# Nanobody variants against 60S ribosomal protein L22

The target is the eukaryotic 60S ribosomal protein L22.

Target sequence: MVSTATKTRPAAKAGKGKTQKSTQKYIINASQPTNDKIFDPAAFATFLQSRIKVDGRTGNLGDNITVTDLKDGKIEVVSHQEFSGRYLKYLTKKFLKKQQLRDWLRVVSTSKGVYELRFYNVVGEGDEEDDE

Starting nanobody, numbered sequentially rather than by an antibody scheme: QVQLQESGGGLVQPGGSLRLSCAASGSIILVPVMGWYRQAPGKQREQVATITYPGDTEYADSVKGRFTISRDNAKNTVYLQMNSLKPEDTAVYYCNADIFSRRIPRLDSWGQGTQVTVSS

Predicted starting complex, target first:
Amino acid sequence: MVSTATKTRPAAKAGKGKTQKSTQKYIINASQPTNDKIFDPAAFATFLQSRIKVDGRTGNLGDNITVTDLKDGKIEVVSHQEFSGRYLKYLTKKFLKKQQLRDWLRVVSTSKGVYELRFYNVVGEGDEEDDE
Amino acid sequence: QVQLQESGGGLVQPGGSLRLSCAASGSIILVPVMGWYRQAPGKQREQVATITYPGDTEYADSVKGRFTISRDNAKNTVYLQMNSLKPEDTAVYYCNADIFSRRIPRLDSWGQGTQVTVSS
């Protein structure tokens, strides 16, 4: 472990750490909009693969981040480097906007590291912002 | 209320091309599926092509390679580009949509039809 993680950190060292580190796993559950034929999980997985930045660069996930279409409307993101749920939520909202779905779908945390795409019109659902 | 407006039909020579359009309007949230069906005189209505909101398409075997379905989700509009038209393509073409509206979820809606005639 690097002893001074919060102060004058060398940027190159922080960007080169692909060994050890805890593994983080995230699920985006888009089963409902996929079954409704308004969401394409494969297109979303491709979008994430092209948009996630590693060492400040997009389009090159390497060994550090794996995006998998689980085939049941769920997308799995496994990261071996720092990767926040907030960043995943941000990218998911960006994809929804690109698909012109942002006005109708929310990204809601259902448990730690698990997010669901829900319609705004679901009765009784809070509109609480997800936290990582 | 929800309405489908078709356009683009007409008379064309064999080997020619036409482009059909159909716009859905009204109290619409989303249109998960749009498509084209056709009915020739004395025949049953048949599916020609369908397209989902993300862009997944399905075509009847008789039109594959000649017809292309596409959609503009911002306009809730579906198109059918018909190339290499044959006399057998002569029919009334109907727009169909599965519509998620604010009042009626999952409304199955049809246009009035537009005539396509392929004749030498």
């Amino acid at each position: 472990m690097v002893s001074t993680a919060t102060k004058t950190r060398p940027a190159a060292k922080a960007g080169k750490g692909k060994t050890q580190k805890s593994t983080q796993k995230y699920i985006i559950n888009a089963s409902q909009p996929t079954n409704d034929k308004i969401f394409d999980p494969a297109a979303f997985a491709t979008f994430l693969q092209s948009r996630i930045k590693v060492d400040g660069r997009t389009g090159n996930l390497g060994d550090n981040i794996t995006v998998t279409d689980l085939k049941d409307g769920k997308i799995e993101v496994v990261s071996h480097q720092e990767f926040s749920g907030r960043y995943l939520k941000y990218l998911t909202k960006k994809f929804l906007k690109k698909q012109q779905l942002r006005d109708w779908l929310r990204v809601v945390s259902t448990s730690k590291g698990v997010y669901e795409l829900r319609f705004y019109n679901v009765v009784g659902e809070g509109d609480e912002e997800d936290d990582e | 209320q929800v309405q489908l407006q078709e356009s683009g039909g007409g008379l064309v020579q064999p080997g020619g091309s036409l482009r059909l359009s159909c716009a859905a309007s009204g109290s619409i949230i989303l249109v998960p599926v749009m498509g084209w069906y056709r009915q020739a005189p004395g025949k049953q209505r048949e599916q020609v092509a369908t397209i989902t909101y993300p862009g997944d398409t399905e075509y009847a075997d008789s039109v594959k390679g000649r017809f292309t379905i596409s959609r503009d989700n911002a306009k809730n509009t579906v198109y059918l580009q018909m190339n290499s038209l044959k006399p057998e393509d002569t029919a009334v073409y109907y727009c169909n949509a599965d519509i998620f509206s604010r009042r009626i979820p999952r409304l199955d809606s049809w246009g009035q039809g537009t005539q396509v005639t392929v004749s030498s």

All structures and binding effects described here are computed predictions, not laboratory measurements.

## Y53Q

The binder's Y53, in CDR2, packs against the target's I38 and L101 and hydrogen-bonds to the backbone of target Q99 and Q100. Its own backbone pairs with that of target K37. Glutamine here is predicted to be very harmful, and the variant has no reliable pose. Glutamine can form hydrogen bonds, but probably cannot replace the ring's reach and nonpolar surface.

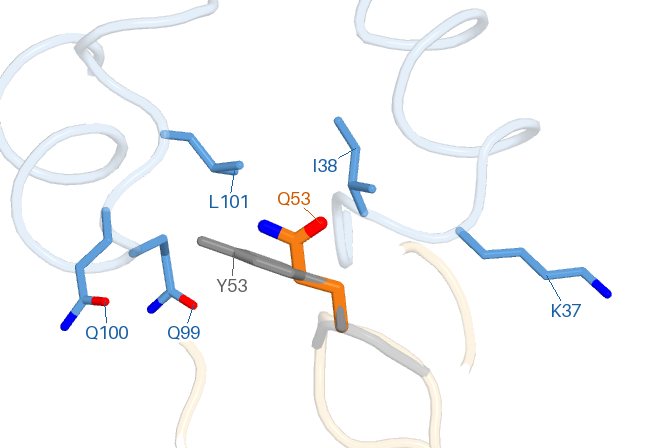
Y53Q laid onto the earlier design's pose near target K37, I38 and Q99 to L101, with the old side chain gray, the new one orange and target residues blue. Here and below, any dashes link polar atoms that lie close in one sampled model; the text follows the consensus of the predictions, so the two can differ.

## L30V, Y53M, F100I, R102L

Three more binder positions change along with Y53. L30 in CDR1 rests against target I38, L101, W104 and F119. In CDR3, F100 contacts target F119 and R102 grazes target W104. The variant ranks far lower, with no dependable placement. Losing the tyrosine could be enough to explain this, though the four effects cannot be separated.

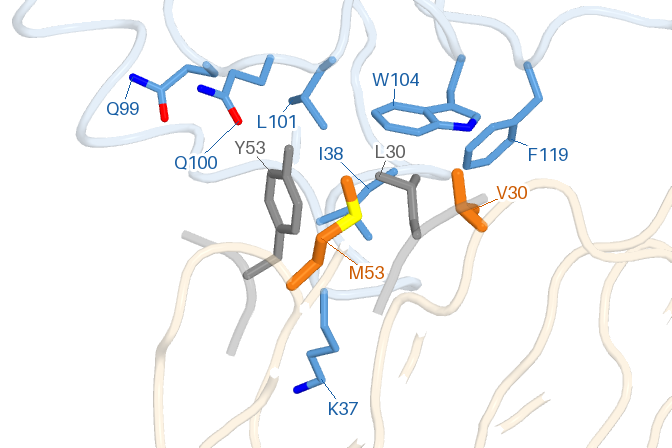
Y53M and L30V with target K37, I38, L101, W104 and F119.

## L30F, P32V, Y53W, F100L

The binder's L30, Y53 and F100 change again, together with CDR1 residue P32, which leans on target I38. The result is a large predicted loss, and no convincing complex forms. Tryptophan keeps position 53 aromatic but is bulkier and lacks the hydroxyl. The other mutations may also disturb the fit.

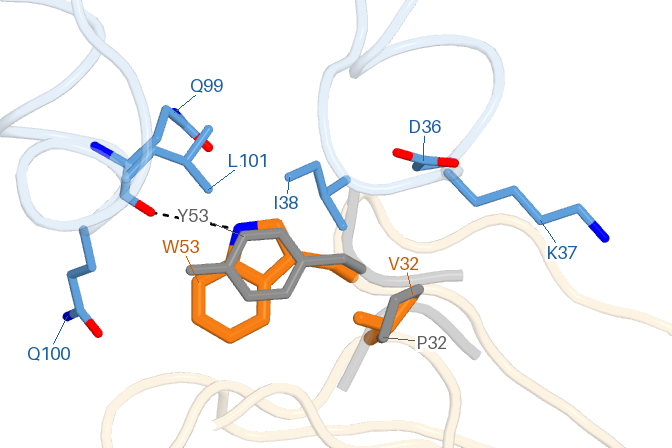
Y53W and P32V with target D36, K37, I38 and Q99 to L101.

## E58D, D98F, I99F, R103G

None of these binder residues, E58 in CDR2 and the rest in CDR3, touches the target consistently. Changing them together is expected to hurt badly, leaving the pose uncertain. The contacts do not explain this, although two new rings and a flexible glycine might reshape CDR3.

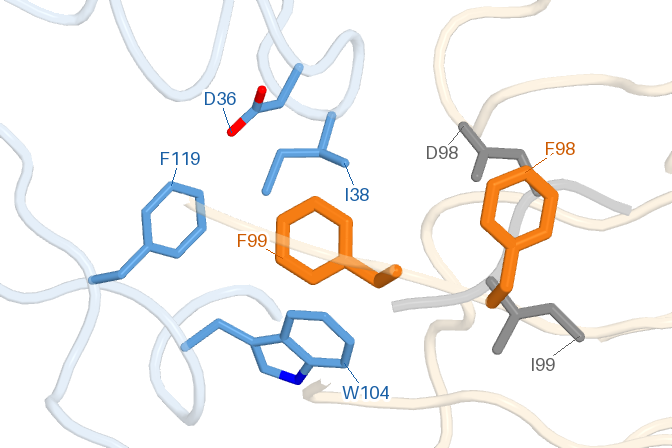
I99F and D98F with target D36, I38, W104 and F119.

## Y53A

Alanine trims the binder's Y53, which lies against target I38 and L101, to a methyl group. This is predicted to be strongly deleterious, and the binder finds no settled position. Alanine could in principle still pair with the backbone of target K37, so the tyrosine side chain itself appears necessary.

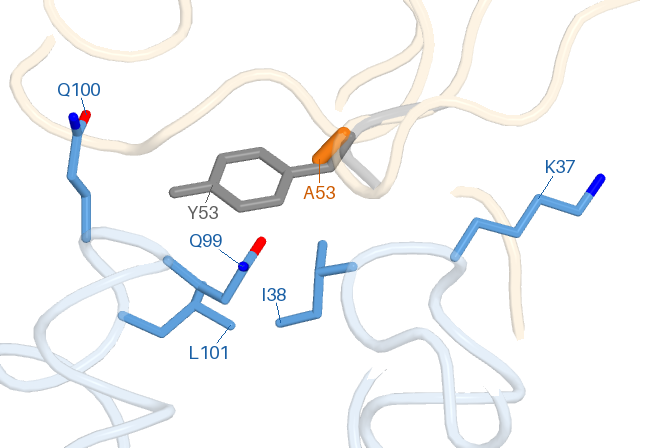
Y53A laid onto the earlier design's pose near target K37, I38 and Q99 to L101.

## D98E

The binder's D98 in CDR3 has no lasting target contact, and glutamate lengthens it by one carbon while keeping the charge. The mutation is predicted to be helpful, and this variant becomes the working design.

E98 also stays off the target, but contacts shift elsewhere. Binder R102 now packs on target W104 and hydrogen-bonds to the backbone of target D103. Binder I28 takes over from I29 against that tryptophan, while binder L30 loses target L101 and F119. The benefit is probably indirect, arising from how the loops settle.

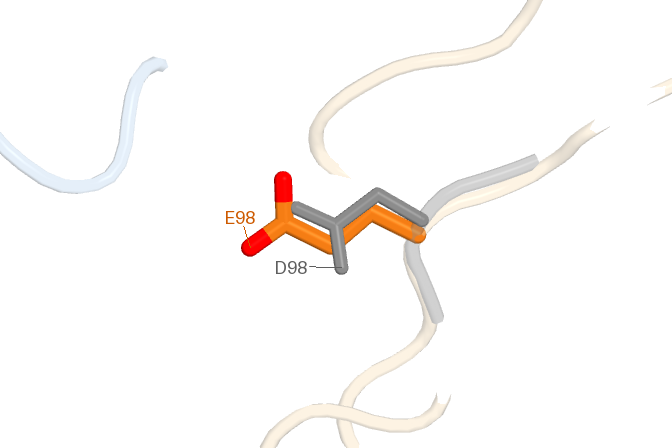
D98E, with no target residue close enough to draw.

## I104L

The binder's I104, in CDR3, makes no regular contact with the target. Leucine is predicted to be neutral and is not kept. It makes no regular contact either, so moving the side chain's branch point seems to matter little here.

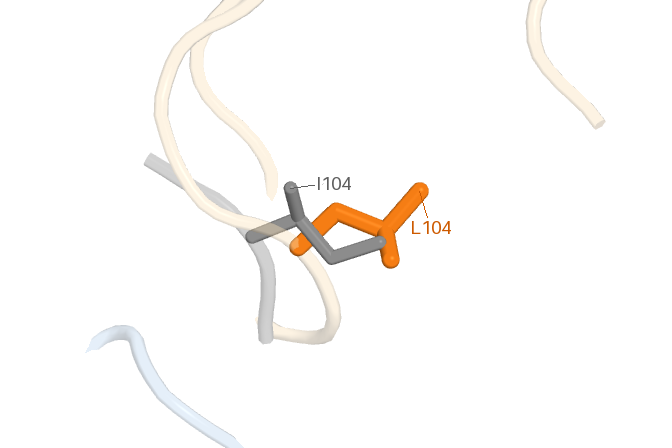
I104L with the old binder laid onto the new pose and no target residue close enough to draw.

## I28G

Glycine removes the side chain of binder I28, which lies against target W104 from CDR1. The variant ranks about level with the working design and is not adopted. G28 only brushes the tryptophan, suggesting that this packing is dispensable, perhaps because binder L30 and R102 also cover the ring.

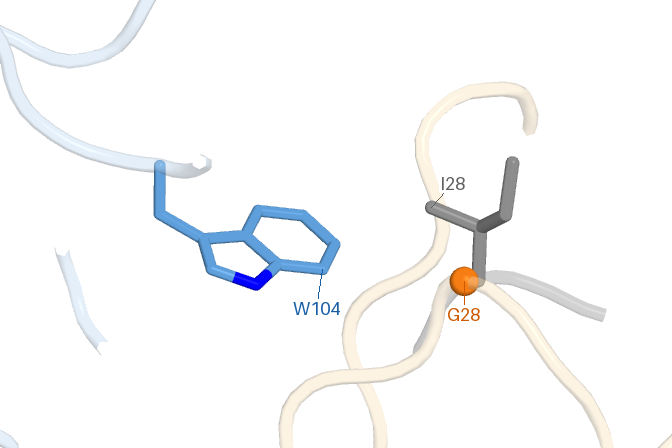
I28G beside target W104.

## I28Y, I29W, L30W, S101M

The binder's I28 and L30 pack on target W104, with L30 also reaching target I38. Binder I29 and S101 only skim the tryptophan. The combination is a large predicted loss.

The binder adopts a different pose. Its W29 hydrogen-bonds to the backbone of target K37 and meets target I38 and L101, while its W30 spreads over target I38, L101, W104 and F119. Binder Y28 and M101 find no stable contact. Three consecutive aromatics may be too bulky for the earlier arrangement, and their new contacts apparently do not compensate.

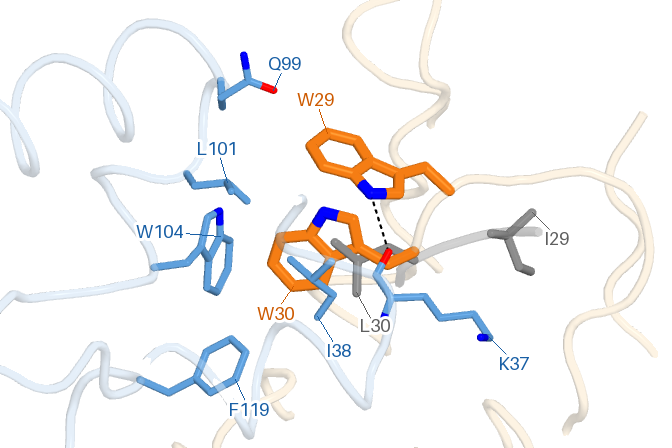
L30W and I29W with the old binder laid onto the new pose, near target K37, I38, L101, W104 and F119.

## D56S, F100I, R103S, I104L

In the working design, binder F100 packs against target D36 and F119. Binder D56 in CDR2 and R103 and I104 in CDR3 have no persistent partners. This set ranks higher, and all four mutations are carried forward.

Binder I100 keeps the contact with target F119 but not D36, and binder L30 regains target L101. The other three new residues stay off the target. Isoleucine may suit the nonpolar surface without crowding the aspartate. D56S also removes a negative charge that initially lay near target D40. No single mutation can be credited, though I104L alone was predicted to be neutral.

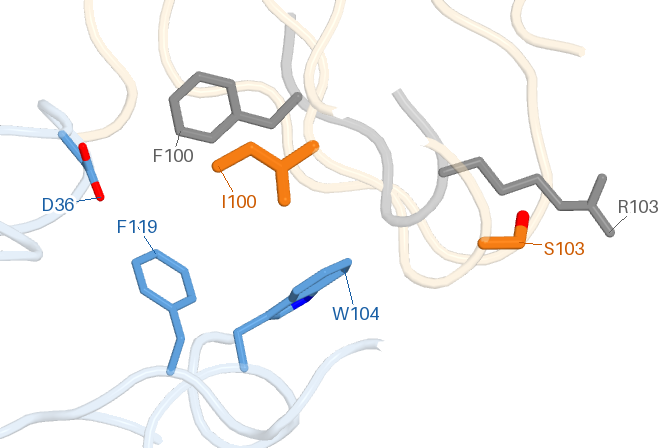
F100I and R103S with target D36, W104 and F119.

## I28G, V31I, S101T, P105D

Binder I28 rests on target W104 and binder S101 just reaches it. The binder's V31 in CDR1 and P105 in CDR3 make no sustained contact. Together the mutations are predicted to be beneficial, giving a new working design.

Binder G28 and T101 touch the tryptophan only lightly, and I31 and D105 remain unengaged. The new packing appears elsewhere, between binder P32 and target K37 and between binder L104 and target F119. Each of these binder residues follows a mutated position, so local loop adjustments are a plausible cause, though the individual contributions are unknown.

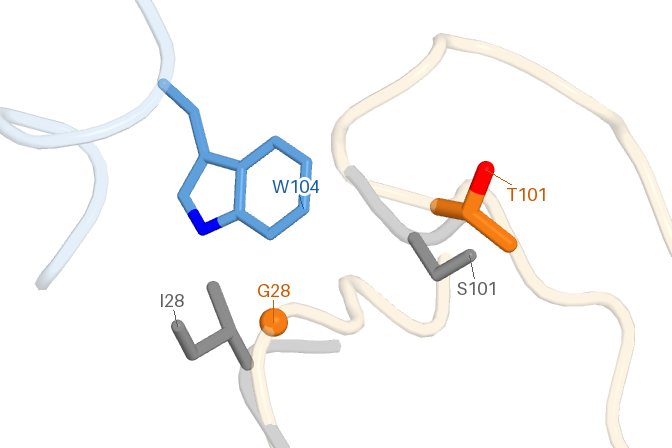
I28G and S101T beside target W104.

## G28N, Y53L, P54Y, R106S

Next to Y53 in CDR2, binder P54 lies along target K37, I38, F39 and D40. Binder R106 in CDR3 forms a salt bridge with target D36, and binder G28 grazes target W104. The variant ranks far below the working design.

Binder L53 retains only the packing on target I38, Y54 loses target K37, and S106 cannot form the salt bridge. Binder N28 still only grazes the tryptophan. The binder's T52 also leaves target K37, and its framework A74 loses a backbone hydrogen bond to target Q100. A new salt bridge between binder E98 and target K37 apparently cannot offset so many losses.

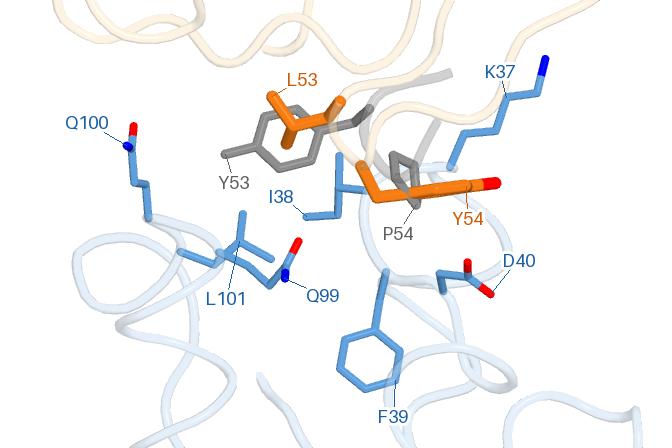
P54Y and Y53L with target K37 to D40 and Q99 to L101.

## L30G, Y53I, T101N, R102K

Binder L30 and Y53 share target I38 and L101. Binder R102 engages target D103 and W104, and binder T101 brushes the latter. These mutations are expected to hurt severely, and no trustworthy pose emerges. Losing both the leucine and the tyrosine probably strips much of the nonpolar interface, while lysine lacks arginine's flat end group for lying against a ring.

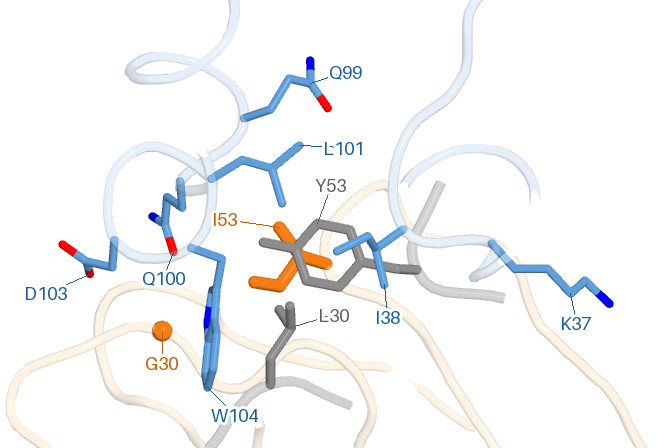
Y53I and L30G with target K37, I38, L101, D103 and W104.

## E58D

The binder's E58 in CDR2 has no steady partner on the target. Shortening it is predicted to be harmless, though no better, and the working design stands. D58 stays out of contact too. This hints that the earlier loss involving E58D came from the accompanying CDR3 mutations, although the background differs.

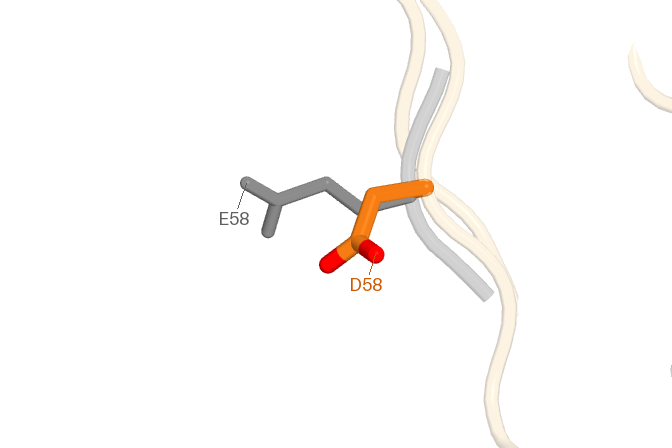
E58D, with no target residue near enough to show.

## L107G

Binder L107 in CDR3 does not contact the target consistently. Glycine leaves the ranking essentially unchanged and is not retained. G107 stays off the target, and although binder L30 regains target F119, the added contact brings no clear predicted benefit.

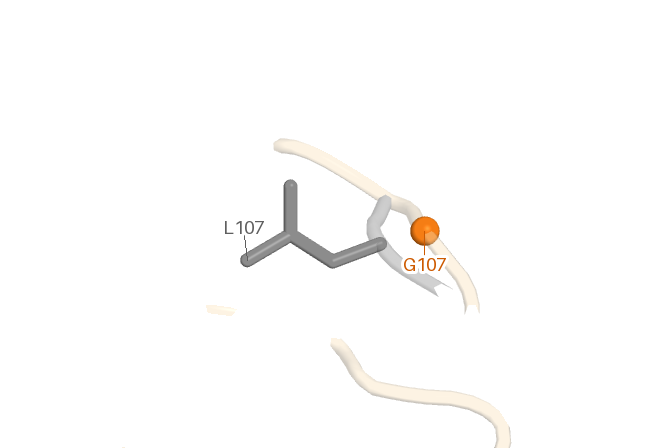
L107G, with no target residue within drawing range.

## L30F, V33I, Y53I, I100L

Binder L30 and Y53 again change at target I38 and L101. They are joined by binder V33 in CDR1, which packs on target K37, and binder I100, now only lightly touching target W104 and F119. The predicted loss is large, and the pose cannot be defined. As with every replacement of Y53, the missing tyrosine is a likely cause, though the other mutations may contribute.

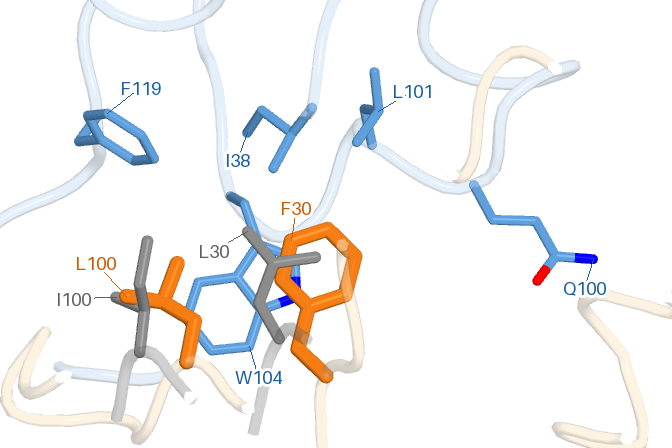
L30F and I100L with target I38, Q100, L101, W104 and F119.

## The final design

The best design carries I28G, V31I, D56S, D98E, F100I, S101T, R103S, I104L and P105D. It ranks far above the start, and its interface is predicted with confidence.

Final sequence: QVQLQESGGGLVQPGGSLRLSCAASGSGILIPVMGWYRQAPGKQREQVATITYPGSTEYADSVKGRFTISRDNAKNTVYLQMNSLKPEDTAVYYCNAEIITRSLDRLDSWGQGTQVTVSS

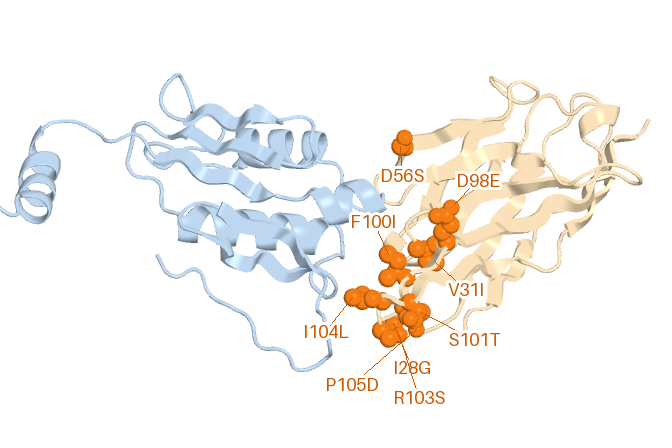
The final complex, with the target pale blue, the binder pale orange and side chains that differ from the start as orange spheres.

## What the predictions favor for L22

The predictions favor tyrosine at binder position 53, where it packs on target I38 and L101 and hydrogen-bonds to the backbones of target K37 and Q99. Compact binder residues P32, V33, T52 and P54 line the target's K37 to D40 loop. Nonpolar side chains cover the neighboring patch, with binder L30 on target I38, L101 and W104 and binder L104 on target F119.

Polar contacts complete the modelled interface. Binder R102 meets target W104 and the D103 backbone, binder R106 pairs with target D36, and the backbone of binder A74 bonds to target Q100. Of all these positions, only 53 is shown by single mutations to be critical to the prediction.

The results argue against replacing Y53 or crowding CDR1 with aromatics. Changes to binder L30 appear only in poorly ranked combinations, so leucine is the cautious choice. Binder positions 28, 58 and 107 tolerate smaller residues. The predicted gains come mostly with mutations outside the main contacts, which seem to adjust the loops while leaving the core intact.